Side-chain choices for a nanobody against a DsrE family protein

The surface this nanobody covers is a mostly helical patch, with a few loop residues, on a DsrE family protein from Nitrososphaerota. It mixes hydrophobic side chains with acidic and basic ones. All structures and binding outcomes here are computational estimates, and none has been measured.

Target sequence: MTEKYAIVSLTDPSDHPRIYHTFLYLYDLKENGVDAELFLDGASAKIIDELEKNPNDIIIPLYDKAVRDGLIKQACGFCANAFKVKDKILETKIQMTAEDGHIELVSSLKMGIEL

Starting nanobody: EVQLVESGGGLVQPGGSLRLSCAASGRTFSDYRMAWFRQAPGQEREFVAGISLRGSRILYADSVRGRFTNSRDNSKNTLYLQMNSLRAEDTAVYYCAALEGYVPHIKEDDSEYDYWGQGTLVTVSS

The predicted pose of the binder on its target:
Amino acid sequence: MTEKYAIVSLTDPSDHPRIYHTFLYLYDLKENGVDAELFLDGASAKIIDELEKNPNDIIIPLYDKAVRDGLIKQACGFCANAFKVKDKILETKIQMTAEDGHIELVSSLKMGIEL
Amino acid sequence: EVQLVESGGGLVQPGGSLRLSCAASGRTFSDYRMAWFRQAPGQEREFVAGISLRGSRILYADSVRGRFTNSRDNSKNTLYLQMNSLRAEDTAVYYCAALEGYVPHIKEDDSEYDYWGQGTLVTVSS
């Protein structure tokens, strides 16, 4: 049985240092054998808006890699709808909860525990 | 590696229409932002139109806005350029280009694009 860790990002993505370190720590954990996944909740659902404003941002290569690697497990659909970024998230392959749904953290963590 | 093949070019009279296709093979087409560029003899290659991964964002060069329609069908791995009201200045070799990434921002600089087709010639002549 492998322990599974969730990184839940709630910060506004305009805080570039916090968002940058979120991806750095996600990969630091992953590269050290920790099964960690990122969840985009609250204002963090707006990450694509922020990256579009700064198309040469150093975060973009890390973000693209995390999407490609399936490490961004879920975005909050309720939050994405409230912030009007649903269509932008649908442009990616990031899974998103329903418009009236929130991050499914408990269900996601249970999938990492075998019976 | 994605491979891109354009088709649909040809000779057409001013005011006429053509539809260009760009067939993609290899890697997952939906992971790529796509664009059309064109190059007339003796000119620099110029941006014509770009489209995001799922088509929610489309950008046109001013010279073609309102006349050209850029679209994609991810189920058929194909990019399209519908060209209407063609003019002599639209005469060029048209290229499709691909850029991997998961931000729907459309890049207009040809140096940003990683994969290119061989081009299809469009001639608008009276």
């Amino acid at each position: 049985m492998t322990e599974k860790y969730a990184i839940v990002s709630l910060t506004d993505p305009s805080d570039h240092p916090r968002i940058y370190h979120t991806f750095l720590y996600l990969y630091d954990l992953k590269e050290n054998g920790v099964d960690a996944e990122l969840f985009l909740d609250g204002a963090s659902a707006k990450i694509i808006d922020e990256l579009e404003k700064n198309p040469n941002d150093i975060i973009i290569p890390l973000y693209d890699k995390a999407v490609r690697d399936g490490l961004i497990k879920q975005a909050c659909g309720f939050c994405a709808n409230a912030f009007k970024v649903k269509d932008k998230i649908l442009e990616t392959k990031i899974q998103m909860t329903a418009e009236d749904g929130h991050i499914e953290l408990v269900s996601s963590l249970k999938m990492g525990i075998e019976l | 590696e994605v491979q891109l093949v354009e088709s649909g070019g040809g000779l057409v009279q001013p005011g006429g229409s053509l539809r260009l296709s760009c067939a993609a093979s290899g890697r997952t087409f939906s992971d790529y932002r796509m664009a059309w560029f064109r190059q007339a003899p003796g000119q620099e290659r110029e941006f014509v139109a770009g489209i995001s991964l799922r088509g929610s964002r489309i950008l046109y060069a001013d010279s073609v806005r309102g006349r050209f329609t850029n679209s994609r069908d991810n189920s058929k791995n194909t990019l399209y350029l519908q060209m209407n009201s063609l003019r002599a200045e639209d005469t060029a070799v048209y290229y499709c280009a691909a850029l991997e990434g998961y931000v729907p921002h459309i890049k207009e600089d040809d140096s940003e694009y990683d994969y290119w087709g061989q081009g299809t010639l469009v001639t608008v002549s009276s």

Numbering runs sequentially along each chain, with no antibody scheme. At the start, the binder's CDR2 residues Ser52 through Ser56 hydrogen bond to target Glu91. In CDR3, binder Glu100 forms a salt bridge with target Arg68, while Tyr102 through His105 lie across the helices. Each mutant is built on, and compared with, the best design so far, which I call the current lead.

The first mutant combines Val103Leu, His105Lys and Glu112Asp in CDR3. Val103 rests against target Leu51, Glu52 and Tyr63, His105 touches target Pro55, and Glu112 has no steady contact. Predicted affinity rises sharply, and all three replacements enter the current lead. Leu103 additionally reaches target Ile48 and Ile60, Lys105 hydrogen bonds to target Glu52 through its backbone, and Asp112 stays out of contact. Binder Arg57 loses its salt bridge to that glutamate. Fuller hydrophobic packing is a plausible cause, though no single replacement can take the credit.

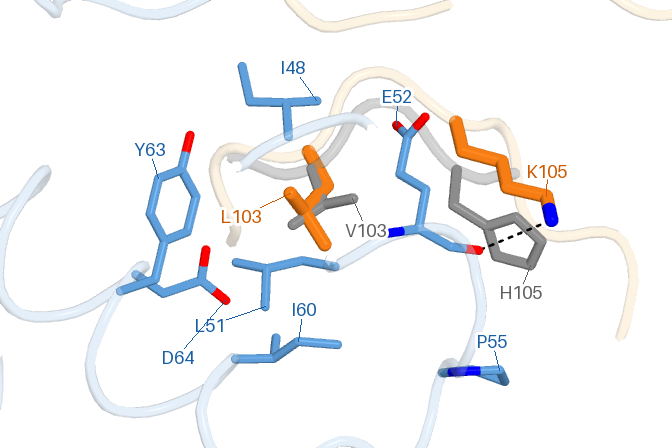
Val103Leu and His105Lys near target Ile48, Leu51, Glu52, Pro55, Ile60 and Tyr63, with old side chains gray, new ones orange and target residues blue. Each close-up shows one of several predicted models, with close polar atoms joined by dashes; only those that persist from model to model count as bonds in the text.

Leu53Gly removes a CDR2 side chain from a residue whose backbone hydrogen bonds to target Glu91. This is expected to hurt considerably. The bond survives, but binder Ser56 and Pro104 lose packing against target Glu91 and Lys88, respectively. Glycine may leave the loop too flexible.

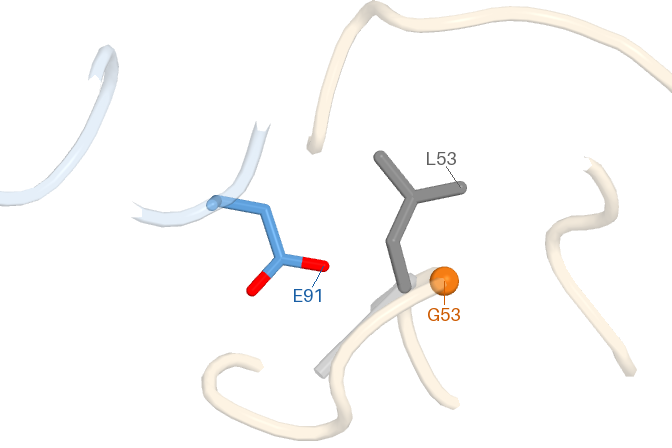
Leu53Gly beside target Glu91.

Next come Arg54Ser, Leu103Ile and Pro104Gly together. Arg54 bonds to target Glu91 and the Thr92 backbone, Leu103 occupies the hydrophobic patch, and Pro104 touches target Ile48, Glu52, Lys88 and Glu91. The mutant is a far poorer predicted binder, with no reliable placement on the target. Both loops change at once, so the blame cannot be assigned.

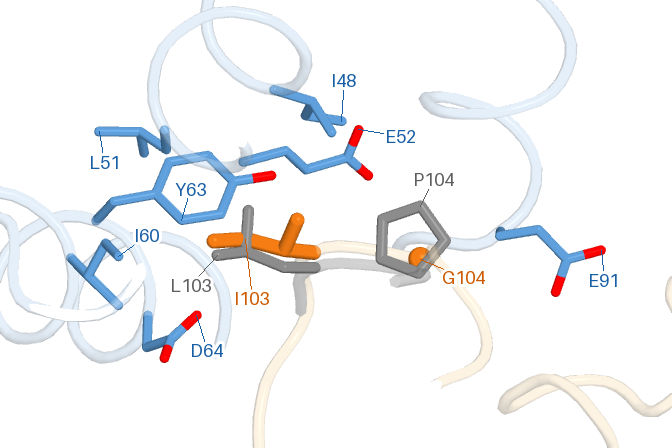
Leu103Ile and Pro104Gly with target Ile48, Leu51, Glu52, Ile60, Tyr63 and Glu91.

Pro104Asp changes only the proline lying among target Ile48, Glu52, Lys88 and Glu91. The predicted effect is strongly negative, and the complex cannot be modelled with confidence. A carboxylate between those glutamates would probably be repelled.

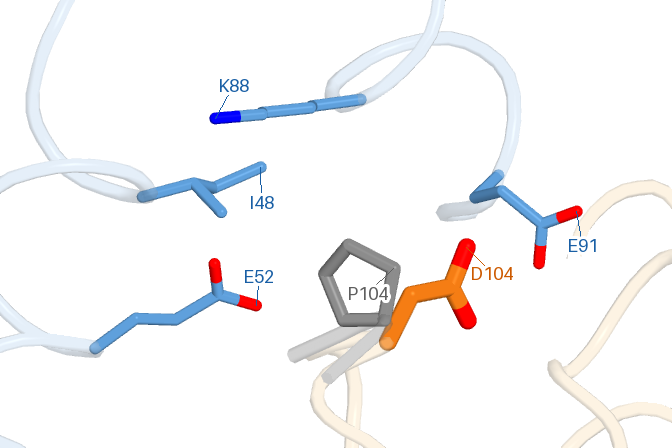
Pro104Asp laid onto the earlier design's pose, among target Ile48, Glu52, Lys88 and Glu91.

Lys107Arg alters a CDR3 residue that only grazes target Pro55. It is expected to help, and it joins the current lead. Arg107 rests against Pro55 and hydrogen bonds to the backbone of target Glu52. The broad guanidinium group likely offers more contact surface and bonding options while keeping the positive charge.

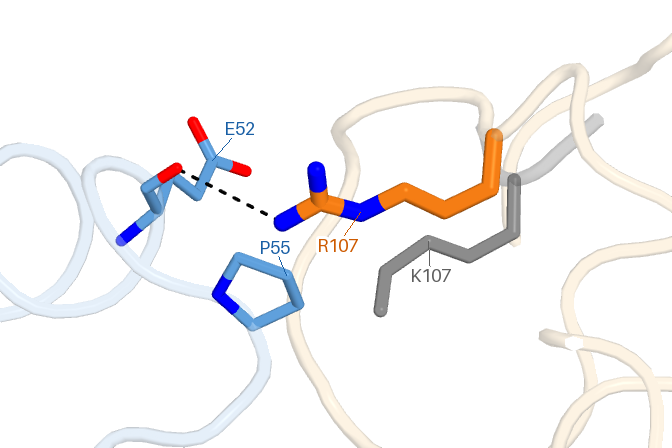
Lys107Arg near target Glu52 and Pro55.

Lys105Phe replaces the lysine that lies against target Glu52 and bonds to it through the backbone. Predicted affinity falls steeply. The ring touches Glu52 and Pro55, but the backbone bond disappears, and binder Tyr102 and Leu103 lose some packing. The bulky ring may displace the loop, and it offers the glutamate no complementary charge.

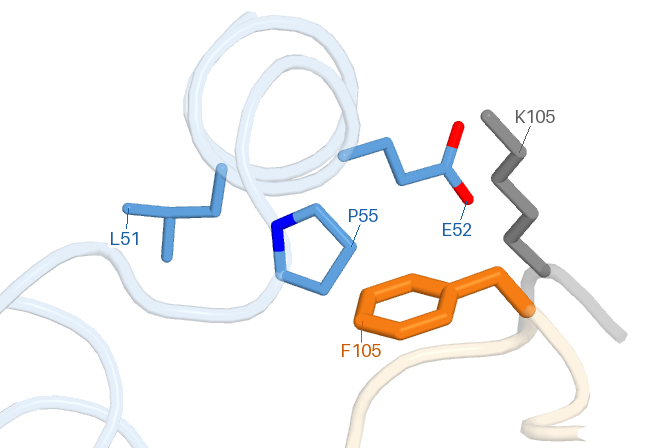
Lys105Phe with target Leu51, Glu52 and Pro55.

In Tyr102Lys, the outgoing tyrosine contacts target Tyr63, Asp64, Val67, Arg68, Thr92 and Lys93, with its backbone hydrogen bonded to Tyr63 and Asp64. This is a much poorer predicted binder, and no dependable pose emerges. Lysine gives up the broad ring and brings positive charge near target Arg68 and Lys93, both likely costs.

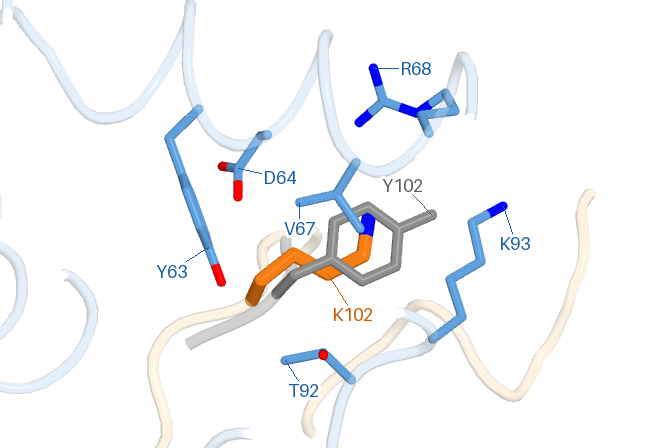
Tyr102Lys overlaid on the earlier design's pose, with target Tyr63, Asp64, Val67, Arg68 and Lys93.

Ser56Thr adds a methyl group to a residue that holds target Glu91 through both backbone and side chain. Predicted affinity is essentially unchanged, so the current lead keeps serine. Threonine makes the same contacts, presumably because it retains the hydroxyl.

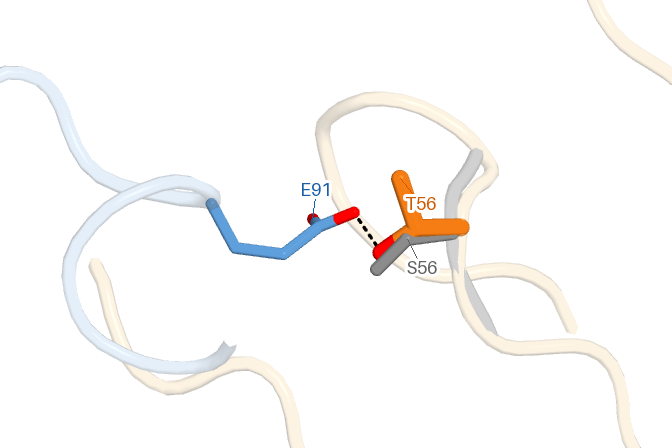
Ser56Thr next to target Glu91.

With Pro104Val, the proline touching target Ile48, Glu52, Lys88 and Glu91 gives way to a branched hydrophobic residue. The predicted effect is positive, and valine is carried forward. It no longer touches Ile48, but keeps Lys88 and Glu91 and forms a backbone hydrogen bond to Glu52. Proline lacks the amide hydrogen to donate such a bond. Aspartate has one too, so the gain probably also depends on a suitable side chain. Binder Leu53 also gains contact with target Thr92.

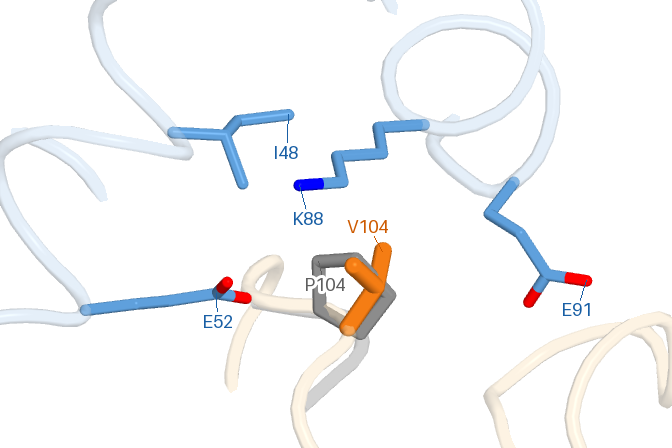
Pro104Val among target Ile48, Glu52, Lys88 and Glu91.

Ser56Asp, Tyr102Asn and Leu103Thr arrive together, replacing a hydrogen bond partner of target Glu91, the ring by target Val67 and the leucine in the hydrophobic patch. The combination is expected to hurt badly and yields no trustworthy model of the complex. Charge repulsion at Glu91 and lost nonpolar surface could each contribute.

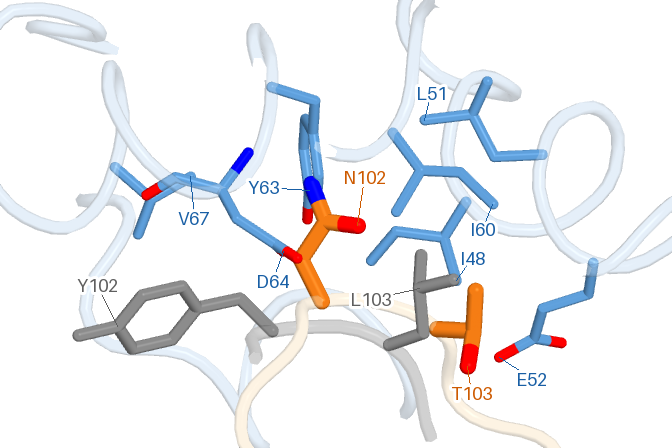
Tyr102Asn and Leu103Thr laid onto the earlier design's pose, near target Ile48, Leu51, Ile60, Tyr63 and Val67.

Another mutant carries Gly55Tyr, Tyr102Arg and Leu103Gly. Gly55 just brushes target Glu91, while Tyr102 and Leu103 both lean on target Tyr63 and its neighbors. Predicted affinity falls a long way, and the binding pose is uncertain. Emptying the hydrophobic patch and adding positive charge at 102 are plausible causes, though neither is isolated here.

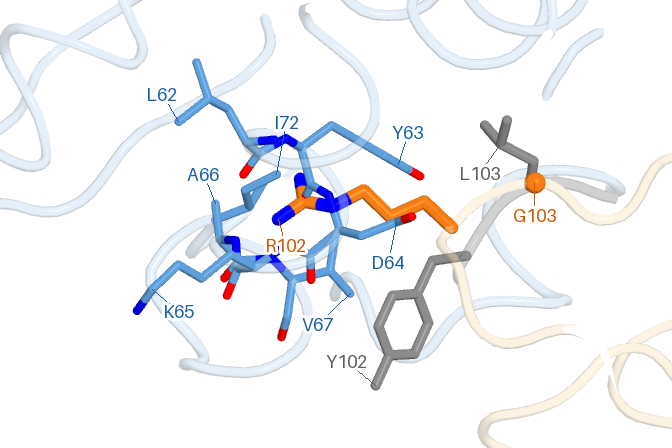
Tyr102Arg and Leu103Gly overlaid on the earlier design's pose, with target Tyr63, Asp64 and Val67.

Leu53Lys, Arg57Asp and Lys105Arg are tried as a set. Leu53 bonds to target Glu91 and touches Thr92, Arg57 sits against the like-charged target Lys88, and Lys105 engages target Glu52. The predicted effect is heavily negative. Arg105 keeps the lysine's contacts, but Asp57 finds no steady partner and Lys53 hardly reaches Glu91. Binder Arg54 and Ser56 also lose bonds to that glutamate, suggesting that a disturbed CDR2 outweighs any relief of charge repulsion.

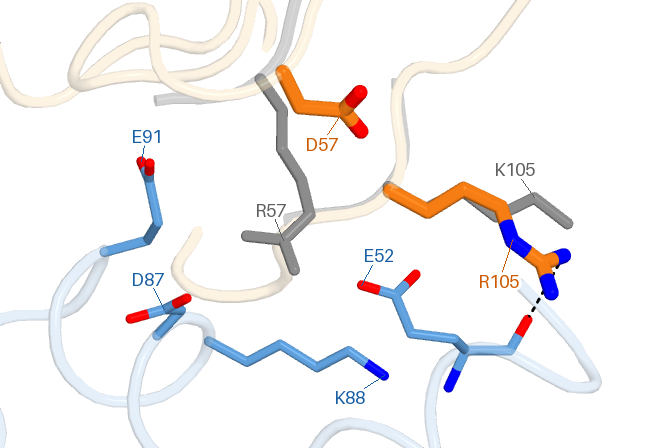
Lys105Arg and Arg57Asp with target Glu52, Asp87, Lys88 and Glu91.

Tyr102Gly deletes the side chain spanning the target from Tyr63 and Val67 across to Lys93. The result is a much poorer predicted binder. Gly102 retains only its backbone bond to Tyr63, and binder Glu100 switches its salt bridge from target Arg68 to Lys93. Backbone bonding apparently cannot make up for the ring's packing.

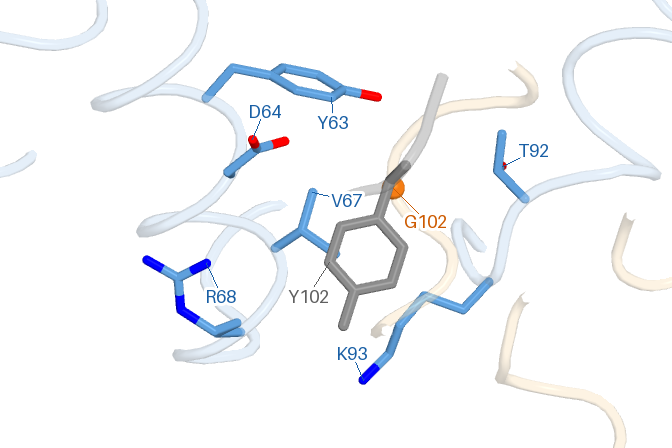
Tyr102Gly with target Tyr63, Asp64, Val67, Arg68, Thr92 and Lys93.

Arg54Asn, Gly55Tyr and Lys105His change residues that respectively bond to target Glu91 and Thr92, skim Glu91, and engage target Glu52. Together they are expected to hurt greatly. His105 preserves the Glu52 contacts, but Asn54 touches Glu91 without bonding and Tyr55 has no steady partner. Binder Leu53 and Ser56 lose their backbone bonds to Glu91. New salt bridges from binder Arg57 and Arg107 seemingly cannot compensate for the loosened CDR2.

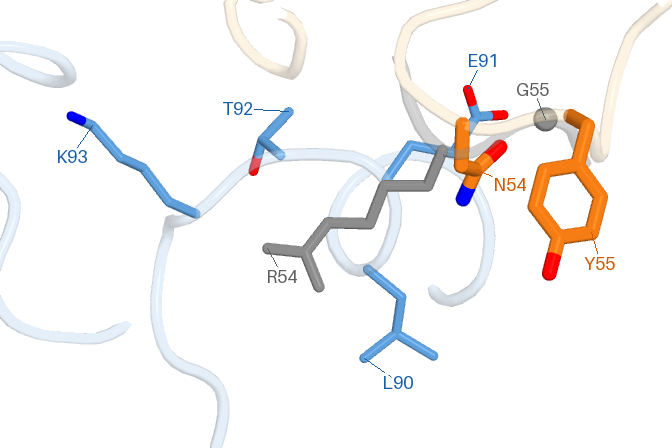
Arg54Asn and Gly55Tyr near target Leu90, Glu91, Thr92 and Lys93.

Tyr102Asp puts a small acid in place of the ring that touches target Tyr63, Asp64, Val67, Arg68, Thr92 and Lys93. Predicted affinity falls, though less than with glycine or lysine. Asp102 keeps the backbone bonds and much of the packing, and adds a bond to the Lys93 backbone. However, it loses Arg68, as does binder Glu100. The nearby basic residues may make an acid more tolerable than a base.

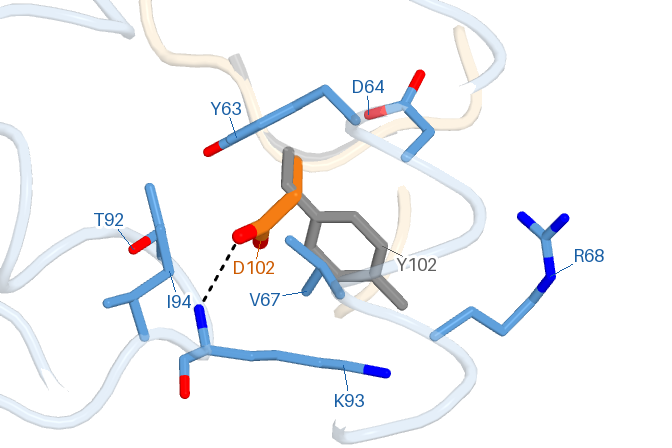
Tyr102Asp with target Tyr63, Asp64, Val67, Arg68, Thr92 and Lys93.

Arg27Lys, Ser56Leu and Leu103Phe involve a CDR1 residue with no steady contact, the serine bonded to target Glu91 and the leucine in the hydrophobic patch. This mutant is a poorer predicted binder. Lys27 remains out of contact, Phe103 touches the same residues as leucine, and Leu56 keeps the backbone bond but lacks the hydroxyl bond. That loss, or a poorer fit of the ring, could explain the decline.

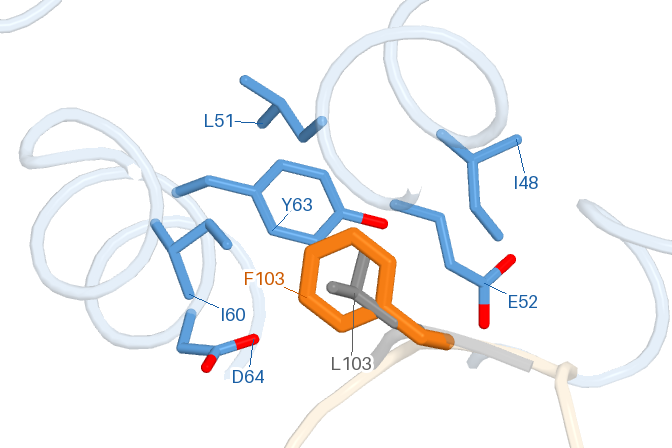
Leu103Phe against target Ile48, Leu51, Glu52, Ile60 and Tyr63.

Leu103His swaps the leucine nestled against target Ile48, Leu51, Glu52, Ile60 and Tyr63 for an imidazole. The predicted effect is severely negative, with no convincing pose. A polar ring is probably costly to bury among these largely nonpolar neighbors.

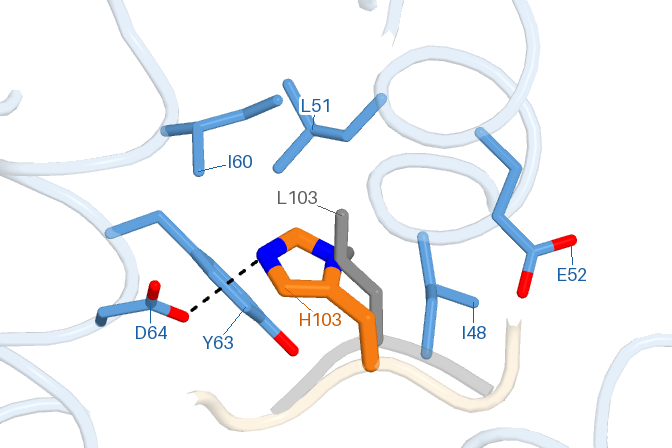
Leu103His with target Ile48, Leu51, Glu52, Ile60 and Tyr63.

The best design overall carries Val103Leu, Pro104Val, His105Lys, Lys107Arg and Glu112Asp. It is a far better predicted binder than the start, with a confidently modelled interface. Arg107 still rests on target Pro55 in this model, although its bond to the Glu52 backbone is absent.

Final nanobody: EVQLVESGGGLVQPGGSLRLSCAASGRTFSDYRMAWFRQAPGQEREFVAGISLRGSRILYADSVRGRFTNSRDNSKNTLYLQMNSLRAEDTAVYYCAALEGYLVKIREDDSDYDYWGQGTLVTVSS

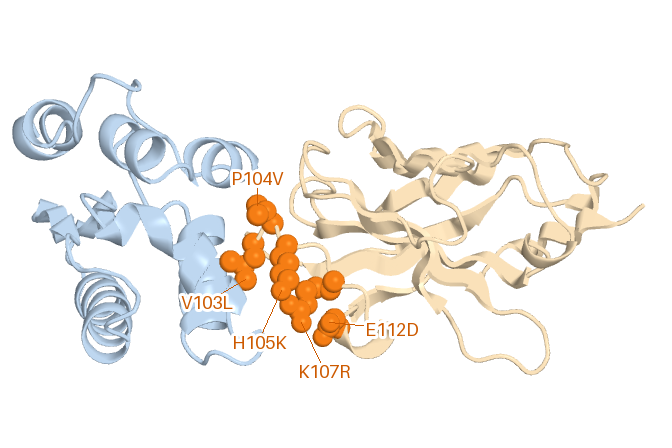
The whole final complex, with the target pale blue, the binder pale orange and side chains that differ from the start as orange spheres.

For this target, the predictions favor a CDR3 with tyrosine at 102 spanning target Tyr63, Val67 and Lys93, and leucine at 103 filling the patch around target Ile48, Leu51 and Ile60. They favor valine at 104 and lysine at 105, both bonding through the backbone to target Glu52, and arginine at 107 beside target Pro55. The best models also keep binder Glu100 paired with target Arg68 and CDR2 wrapped around target Glu91, with Leu53, Arg54 and a small hydroxyl residue at 56. They argue against glycine at 53 or 102, charge at 102, a polar ring at 103, an acid at 104 and phenylalanine at 105, and against combinations that loosen CDR2's hydrogen bonds to Glu91.